Scientist: The target is the cell division protein BolA from Gammaproteobacteria: MNLEEIRQILDTAFPDGKVELEADGDRLTLALVSDRFEGLNRVKRQQLVYSPLKDMISSGAVHAVTMSTITPQEAES

The starting binder is an antibody Fv: VH: EVQLQQSGAELVKPGASVKLSCTASGFKLRHRILHWVKQRPEQGLEWIGRINVVDGDTKYDPKFQGKATITADTSSNAAYLQLSSLTSEDTAVYFCARGLEYLDYWGQGTLVTVSS VL: DIVLTQSPASLAVSLGQRATISCRASESVSSGSYETVHWYQQKPGQPPKLLIYRTSNLESGIPTRFSGSGSRTDFTLTINPVEADDVATYYCQQKEEVRMAFGGGTKLEIK

Predicted complex (target, then binder):
Amino acid sequence: MNLEEIRQILDTAFPDGKVELEADGDRLTLALVSDRFEGLNRVKRQQLVYSPLKDMISSGAVHAVTMSTITPQEAES
Amino acid sequence: EVQLQQSGAELVKPGASVKLSCTASGFKLRHRILHWVKQRPEQGLEWIGRINVVDGDTKYDPKFQGKATITADTSSNAAYLQLSSLTSEDTAVYFCARGLEYLDYWGQGTLVTVSS
Amino acid sequence: DIVLTQSPASLAVSLGQRATISCRASESVSSGSYETVHWYQQKPGQPPKLLIYRTSNLESGIPTRFSGSGSRTDFTLTINPVEADDVATYYCQQKEEVRMAFGGGTKLEIK
């Protein structure tokens, strides 16, 4: 798993985002703080993050993704 | 305001077990990753392990495998560190802290003293 | 396993001067992680407090006199100018996949 590549993908998709990543083999854990999550439920937030990672997941480069998706306001509370 | 409130100091005998708590307020643990860090008196910081409360996954430093057990209870918004088979080497302050790559907020620490 | 070596172990600096603290990783963390370090300040009787994340990013509420730099295996925390409130022990930290490693610490004193 290439965390620098994943960060680049997520930085492009979420230019306002604060991204943290953890690899455990082919399993990815991420924490992403972004204004793009405002007004969205958990499922919709996850879909926004899955979309830019779709090719890496379908190719098997990333097997599973666990994510924390919050807004800046939620991060400050 | 964000807080991680840890349980009070413990004085325990060698061979016993102890369970420390870390209760979050101002945010929900169910969306976070929580770590435990050991600091022996006048010593540096040692990472024990972390729990991803989103899915319950735990990871430990090999030095703490079999020594430490990390759990969380989302209904009480708390995480726990259980230490087993205590020895004098376990005398330390234990911190809980939240984060993934880095730890942006830390609890006040719990002193565990293993009397010999 | 990553070993983080901090130098010096202790440092005495006059008020208003520059303090420089070094953190060296035993190996590059490019695979499964990326080349970054995080810095914490710990005052006696207190928990550590995050100062700098991902090498050079200042945490909210931390004064601009703290700065970080470095790459690969060599990283630096700079305090300029040093103030009395900066008396503390400073730790660097890295993450290798799931595991975290901390440096041994650098104690800063005012001379």
């Amino acid at each position: 798993m290439n965390l620098e590549e994943i960060r680049q993908i997520l930085d492009t998709a979420f230019p306002d985002g604060k991204v943290e990543l953890e690899a455990d083999g082919d399993r990815l854990t991420l924490a992403l703080v972004s204004d793009r999550f405002e007004g969205l439920n958990r499922v919709k937030r996850q879909q926004l993050v899955y979309s830019p990672l779709k090719d890496m997941i379908s190719s098997g480069a990333v097997h599973a993704v666990t994510m924390s998706t919050i807004t800046p306001q939620e991060a400050e509370s | 305001e964000v807080q991680l409130q840890q349980s009070g100091a413990e004085l325990v005998k060698p061979g016993a077990s102890v369970k420390l708590s870390c209760t979050a307020s101002g945010f929900k643990l169910r969306h976070r990753i929580l770590h435990w860090v050991k600091q022996r008196p006048e010593q540096g910081l040692e990472w024990i392990g972390r729990i991803n409360v989103v899915d319950g996954d735990t990871k430990y430093d090999p030095k703490f495998q079999g020594k430490a057990t990390i759990t969380a209870d989302t209904s009480s918004n708390a995480a726990y560190l259980q230490l087993s088979s205590l020895t004098s080497e376990d005398t330390a302050v234990y911190f809980c802290a939240r984060g993934l790559e880095y730890l942006d907020y830390w609890g006040q620490g719990t002193l565990v003293t293993v009397s010999s | 396993d990553i070993v983080l070596t901090q130098s010096p172990a202790s440092l005495a600096v006059s008020l208003g001067q520059r303090a420089t603290i070094s953190c060296r990783a035993s190996e590059s963390v490019s695979s499964g992680s990326y080349e970054t370090v995080h810095w914490y300040q710990q005052k006696p009787g207190q928990p550590p407090k995050l100062l700098i994340y991902r090498t050079s990013n200042l945490e909210s509420g931390i004064p601009t006199r703290f700065s970080g730099s470095g790459s690969r295996t060599d990283f630096t925390l700079t305090i300029n100018p040093v103030e009395a409130d900066d008396v503390a022990t400073y730790y660097c930290q890295q993450k290798e996949e799931v595991r975290m490693a901390f440096g041994g610490g650098t104690k800063l004193e005012i001379k």

Where do they meet?

Colleague: Mainly along BolA's strands, around E20, E22, D24 and T66, and at a helix bearing L3 and R7. Binder residues take H: or L: for the heavy or light chain, target residues have no prefix, and numbering is sequential along each chain. All structures and binding effects here are computed rather than measured.

Scientist: What does L:S31D do?

Colleague: Predicted affinity is about the same. The CDR-L1 serine has no stable contact, whereas aspartate rests against L3 with a hydrogen bond between their backbones, to no evident benefit. A mutant replaces the parent sequence, our best so far, only by improving on it, so this swap is dropped.

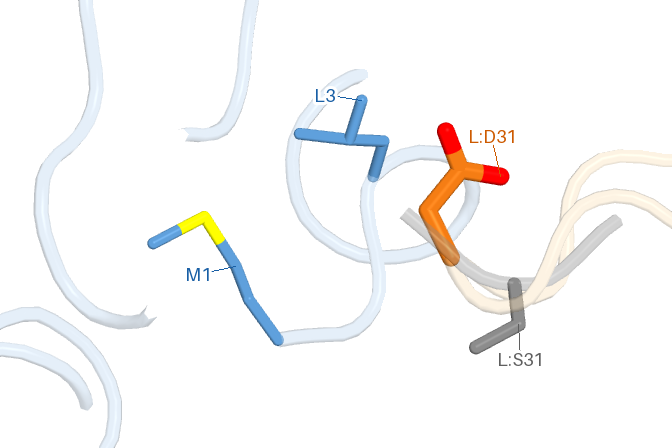
L:S31D near M1 and L3, with the old side chain gray, the new one orange and target residues blue. Here and below, any dashes link polar atoms that lie close in one sampled model; the discussion ignores those that don't recur across predictions.

Scientist: And L:E97G, in CDR-L3?

Colleague: It scores about level with the parent sequence. Glycine removes a negative charge near D24, but gives up a hydrogen bond to G25's backbone and most contact with A23. Those effects may cancel.

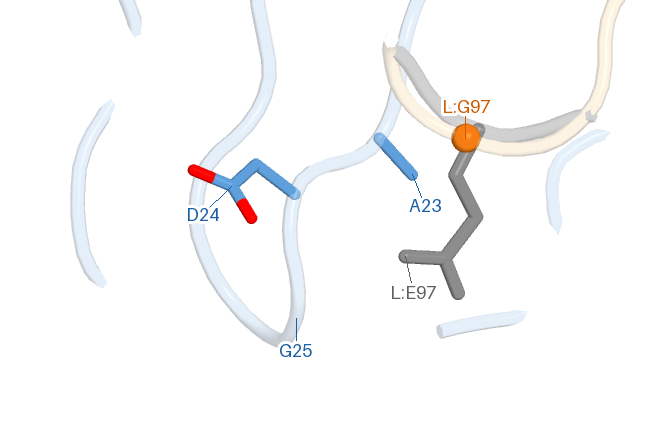
L:E97G beside A23, D24 and G25.

Scientist: What about H:V53L + L:G32N + L:Y34L?

Colleague: That mutant is predicted to bind better and becomes the parent sequence. In CDR-L1, where glycine only brushes M1 and L3, L:N32 lies against A23 and hydrogen-bonds to G25's backbone. L:L34 keeps the tyrosine's contact with L3 and trades R7 for E4, while L:R54 gains a salt bridge to D11. H:53 has no stable contact either way. A better CDR-L1 fit is plausible, but no single swap can take the credit.

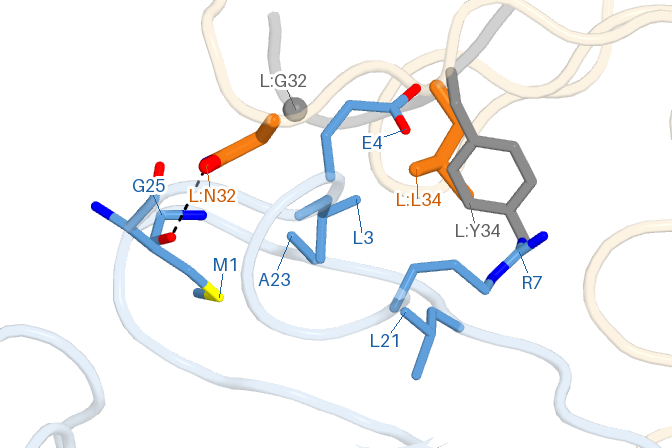
L:Y34L and L:G32N with L3, E4, R7, A23 and G25.

Scientist: How does H:Y102R + L:L34H + L:K95N fare?

Colleague: Predicted affinity is lower. In CDR-L3, asparagine loses the lysine's salt bridge to E22. In CDR-H3, arginine still meets E20 but brings positive charge near K18, and L:H34 keeps L3 while losing E4. Any of these could contribute.

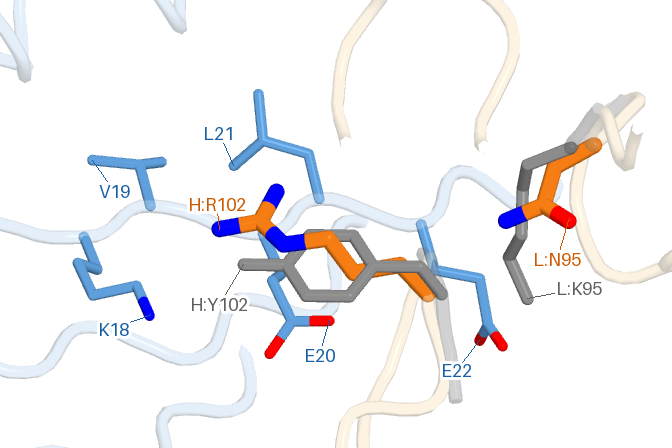
H:Y102R and L:K95N along K18, E20 and E22.

Scientist: And H:G26M + H:F27W + H:L100M?

Colleague: It is expected to be a weaker binder. Methionine preserves the CDR-H3 leucine's contacts except A31. The enlarged CDR-H1 residues lose their faint contact with S77, and nearby H:H31 and H:R32 lose hydrogen bonds to S68 and A75. That loop may be rearranging unfavorably, despite a new salt bridge from H:R30 to E20.

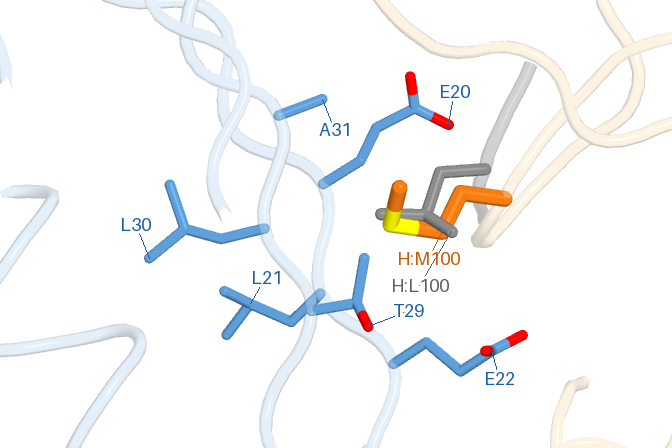
H:L100M among E20, L21, E22, T29, L30 and A31.

Scientist: What happens with L:E35D + L:K95S + L:V98T?

Colleague: It scores far below the parent sequence. Serine loses the salt bridge to E22, and L:35 loses its backbone hydrogen bond to E4. Threonine sits against E22 and D24 as valine does, so I suspect the other two swaps more.

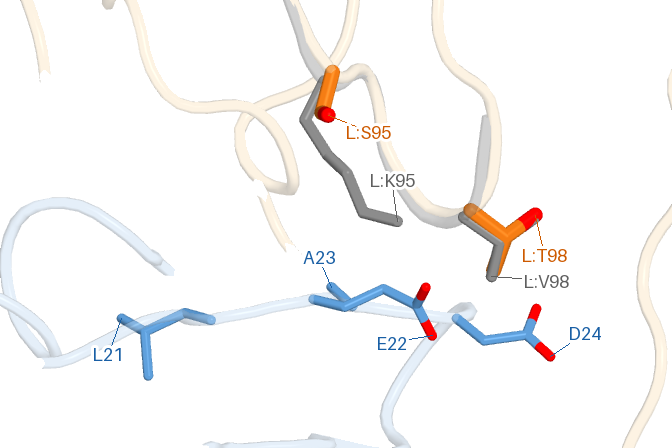
L:V98T and L:K95S near E22 and D24.

Scientist: And H:D57N + H:Y102H + L:K95P?

Colleague: It is predicted to bind far worse. The model cannot place it reliably, so its contacts are unknown. In the parent sequence H:D57 has no stable partner, H:Y102 meets E20 and L:K95 pairs with E22. Proline removes that positive charge and could distort CDR-L3.

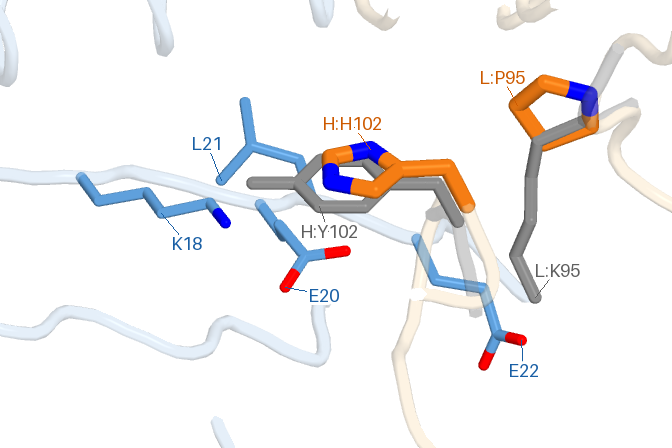
H:Y102H and L:K95P with K18, E20 and E22.

Scientist: What does H:R32F do alone?

Colleague: It is expected to be a stronger binder, and the swap carries forward. This CDR-H1 arginine hydrogen-bonds to A75's backbone, whereas phenylalanine nestles against I70 and A75, and neighboring H:H31 also reaches I70. The ring probably suits this nonpolar patch better than a charged group does.

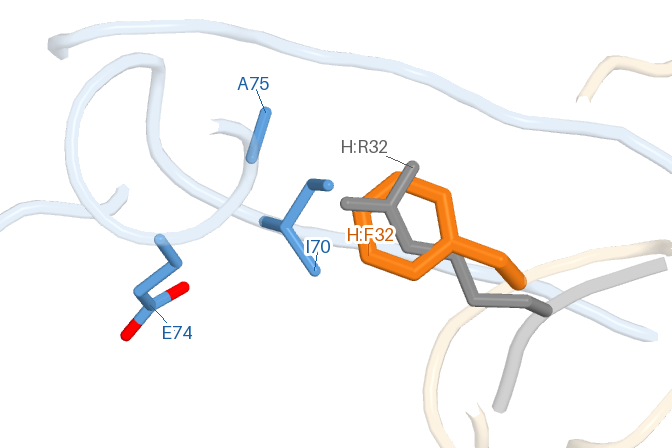
H:R32F beside I70, E74 and A75.

Scientist: How about H:I33T + H:L100M + L:L34P?

Colleague: Predicted affinity hardly changes, so the parent sequence stays. Both heavy positions lose touch with A31, proline only skims the helix that leucine leans on, and the L:R54 salt bridge to D11 disappears. The contacts don't explain why these losses are tolerated.

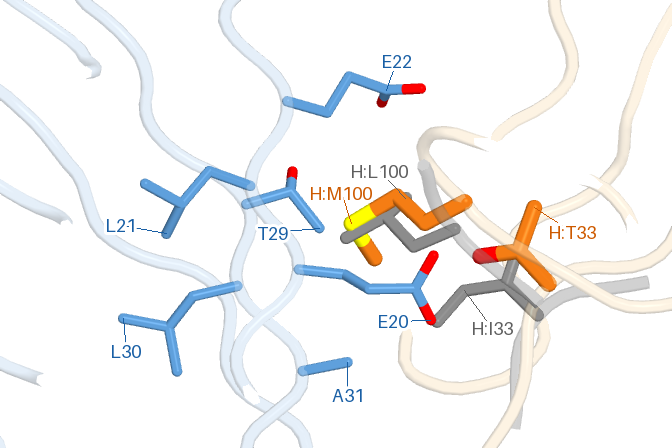
H:L100M and H:I33T near E20, E22, T29 and A31.

Scientist: And H:G26Q + H:F32L + H:R50Y?

Colleague: This mutant scores below the parent sequence. Glutamine loses the glycine's backbone hydrogen bond with S77, and leucine fails to hold I70 and A75, suggesting that being nonpolar isn't enough there. In CDR-H2, tyrosine replaces the salt bridge to E22 with a hydrogen bond and close contact. The separate costs are unresolved.

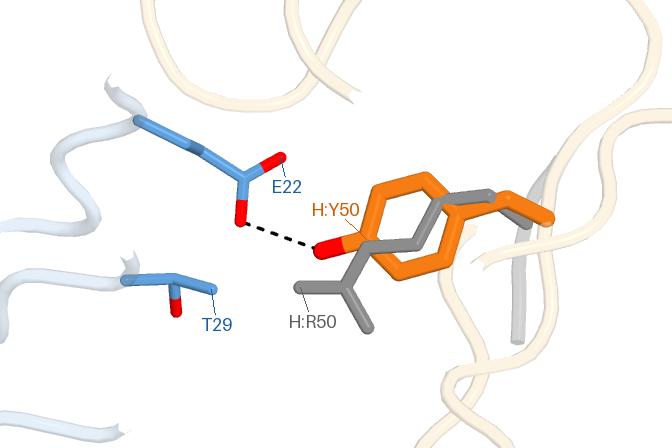
H:R50Y with E22 and T29.

Scientist: What about H:F32E + L:V29L + L:E97Y?

Colleague: Predicted affinity is far lower. Glutamate only grazes I70, probably a poor match for the patch that phenylalanine covers. Tyrosine removes the like charge near D24 but loses the hydrogen bond to G25. L:29 has no stable contact before or after, though it could affect loop shape.

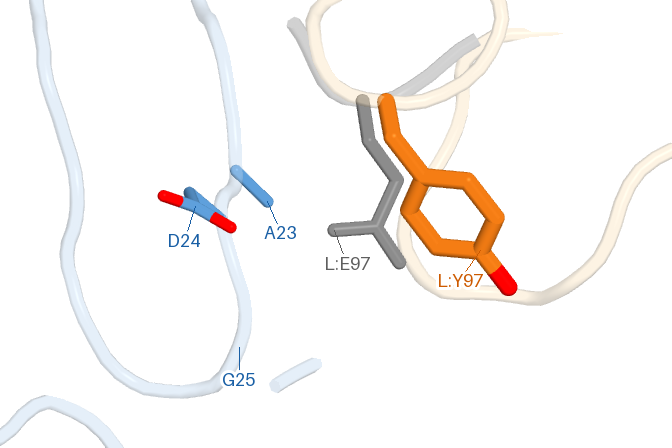
L:E97Y beside A23, D24 and G25.

Scientist: And H:R50H by itself?

Colleague: It is predicted to bind worse. Histidine, shorter and mostly uncharged, scarcely reaches E22, and the salt bridge is gone. As a lone swap, it gives the clearest evidence that this charge pair matters.

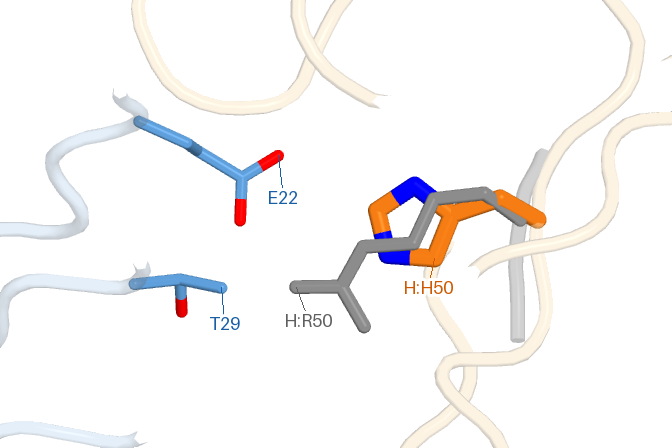
H:R50H near E22 and T29.

Scientist: How does H:R50T + L:K95I + L:E97M compare?

Colleague: It is expected to be a much weaker binder. There is no dependable model of its contacts, but the swaps remove both positive partners of E22 and replace the glutamate that bonds to G25. Leaving E22 unpaired is a likely cause.

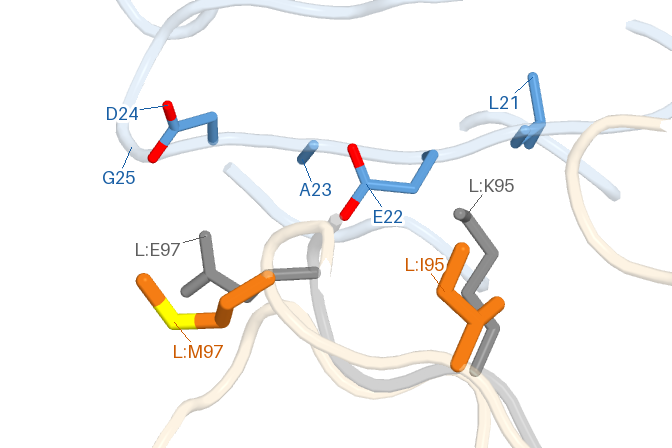
L:E97M and L:K95I with E22, D24 and G25.

Scientist: What does H:G99L do in CDR-H3?

Colleague: It lowers predicted affinity. Leucine presses against E20, which glycine hardly reaches, but neighboring H:L100 loses its own packing and backbone hydrogen bond there. H:K59 also loses its salt bridge to D24. The added bulk seems to displace more useful contacts.

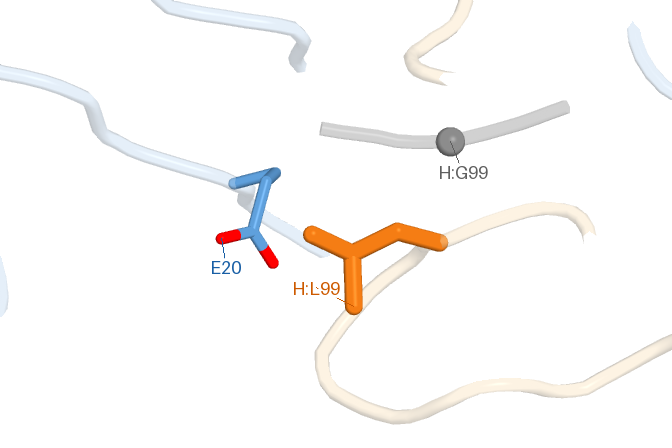
H:G99L next to E20.

Scientist: And L:E35N in CDR-L1?

Colleague: It is predicted to bind about equally well and isn't kept. Both residues make a backbone hydrogen bond to E4, so the charge appears dispensable. The earlier aspartate mutant lacks that bond, but it carries other swaps too.

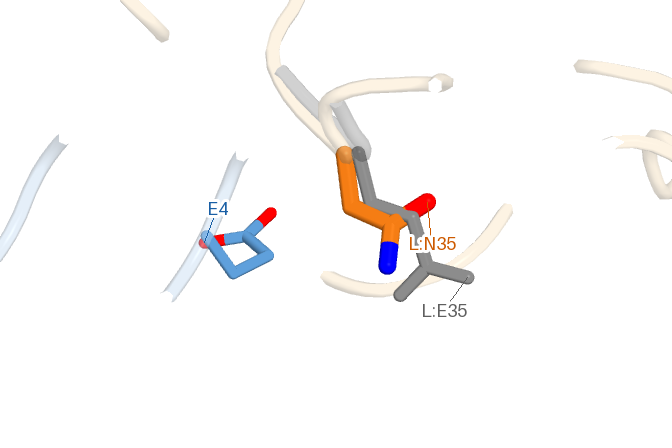
L:E35N next to E4.

Scientist: What about H:D104G + L:T36E + L:V98T?

Colleague: It scores above the parent sequence and replaces it. Where the CDR-L1 threonine only brushes R7, L:E36 lies against it and forms a salt bridge, although E4's like charge is close and H:E101 loses its own bridge to R7. L:S31 gains hydrogen bonds to the backbones of M1 and L3. L:T98 keeps valine's contacts, and H:104 has no stable contact either way. The new charge pair may help, but no mutant isolates it.

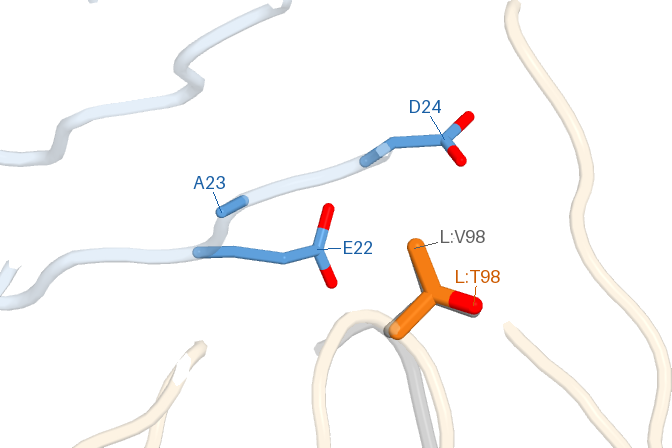
L:V98T beside E22, A23 and D24.

Scientist: And H:N52D + H:L100Y + H:Y102H?

Colleague: That one is predicted to bind much worse. H:Y100 keeps the backbone bond to E20 and gains A31, but loses L21 and E22. H:H102 gives up K18 and most contact with E20. In CDR-H2, H:D52 loses a faint touch on T66, and H:D55 lets go of T66 too. Together, the swaps appear to loosen the fit across the strands.

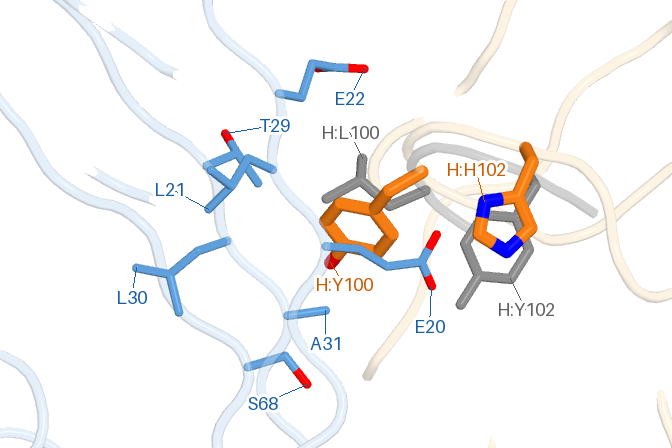
H:L100Y and H:Y102H among E20, L21, E22, T29 and A31.

Scientist: Which design is best overall?

Colleague: The one carrying H:R32F + H:V53L + H:D104G + L:G32N + L:Y34L + L:T36E + L:V98T. Its interface is confidently modelled, and it is predicted to bind far better than the start: VH: EVQLQQSGAELVKPGASVKLSCTASGFKLRHFILHWVKQRPEQGLEWIGRINLVDGDTKYDPKFQGKATITADTSSNAAYLQLSSLTSEDTAVYFCARGLEYLGYWGQGTLVTVSS VL: DIVLTQSPASLAVSLGQRATISCRASESVSSNSLEEVHWYQQKPGQPPKLLIYRTSNLESGIPTRFSGSGSRTDFTLTINPVEADDVATYYCQQKEETRMAFGGGTKLEIK

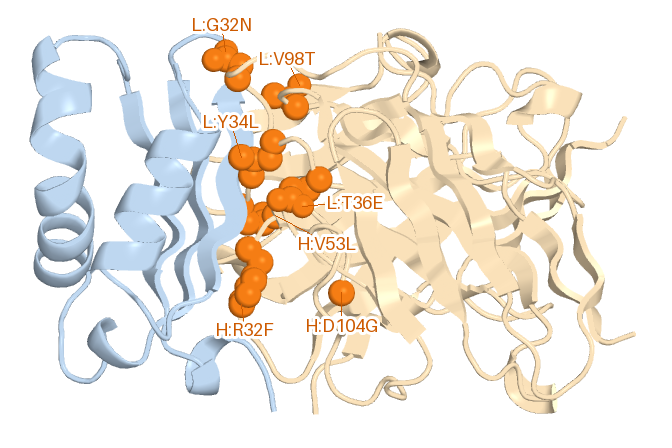
The whole final complex, with the target pale blue, the binder pale orange and side chains that differ from the start as orange spheres.

Scientist: So what does this target want from a binder?

Colleague: The predictions favor long, positive side chains facing the acidic strand, with H:R50 and L:K95 at E22 and H:K59 at D24. Along that strand they favor glycine at H:99, leucine or perhaps methionine at H:100, and tyrosine at H:102, with H:L100 and H:E101 making backbone hydrogen bonds to E20. The I70 and A75 patch suits phenylalanine at H:32. On evidence from combined swaps only, CDR-L1 does well with asparagine at L:32 near G25, leucine at L:34 against the helix, and glutamate at L:36 opposite R7.

They argue against removing E22's positive partners, putting charge at H:32, or crowding CDR-H3 with bulk that costs its existing contacts.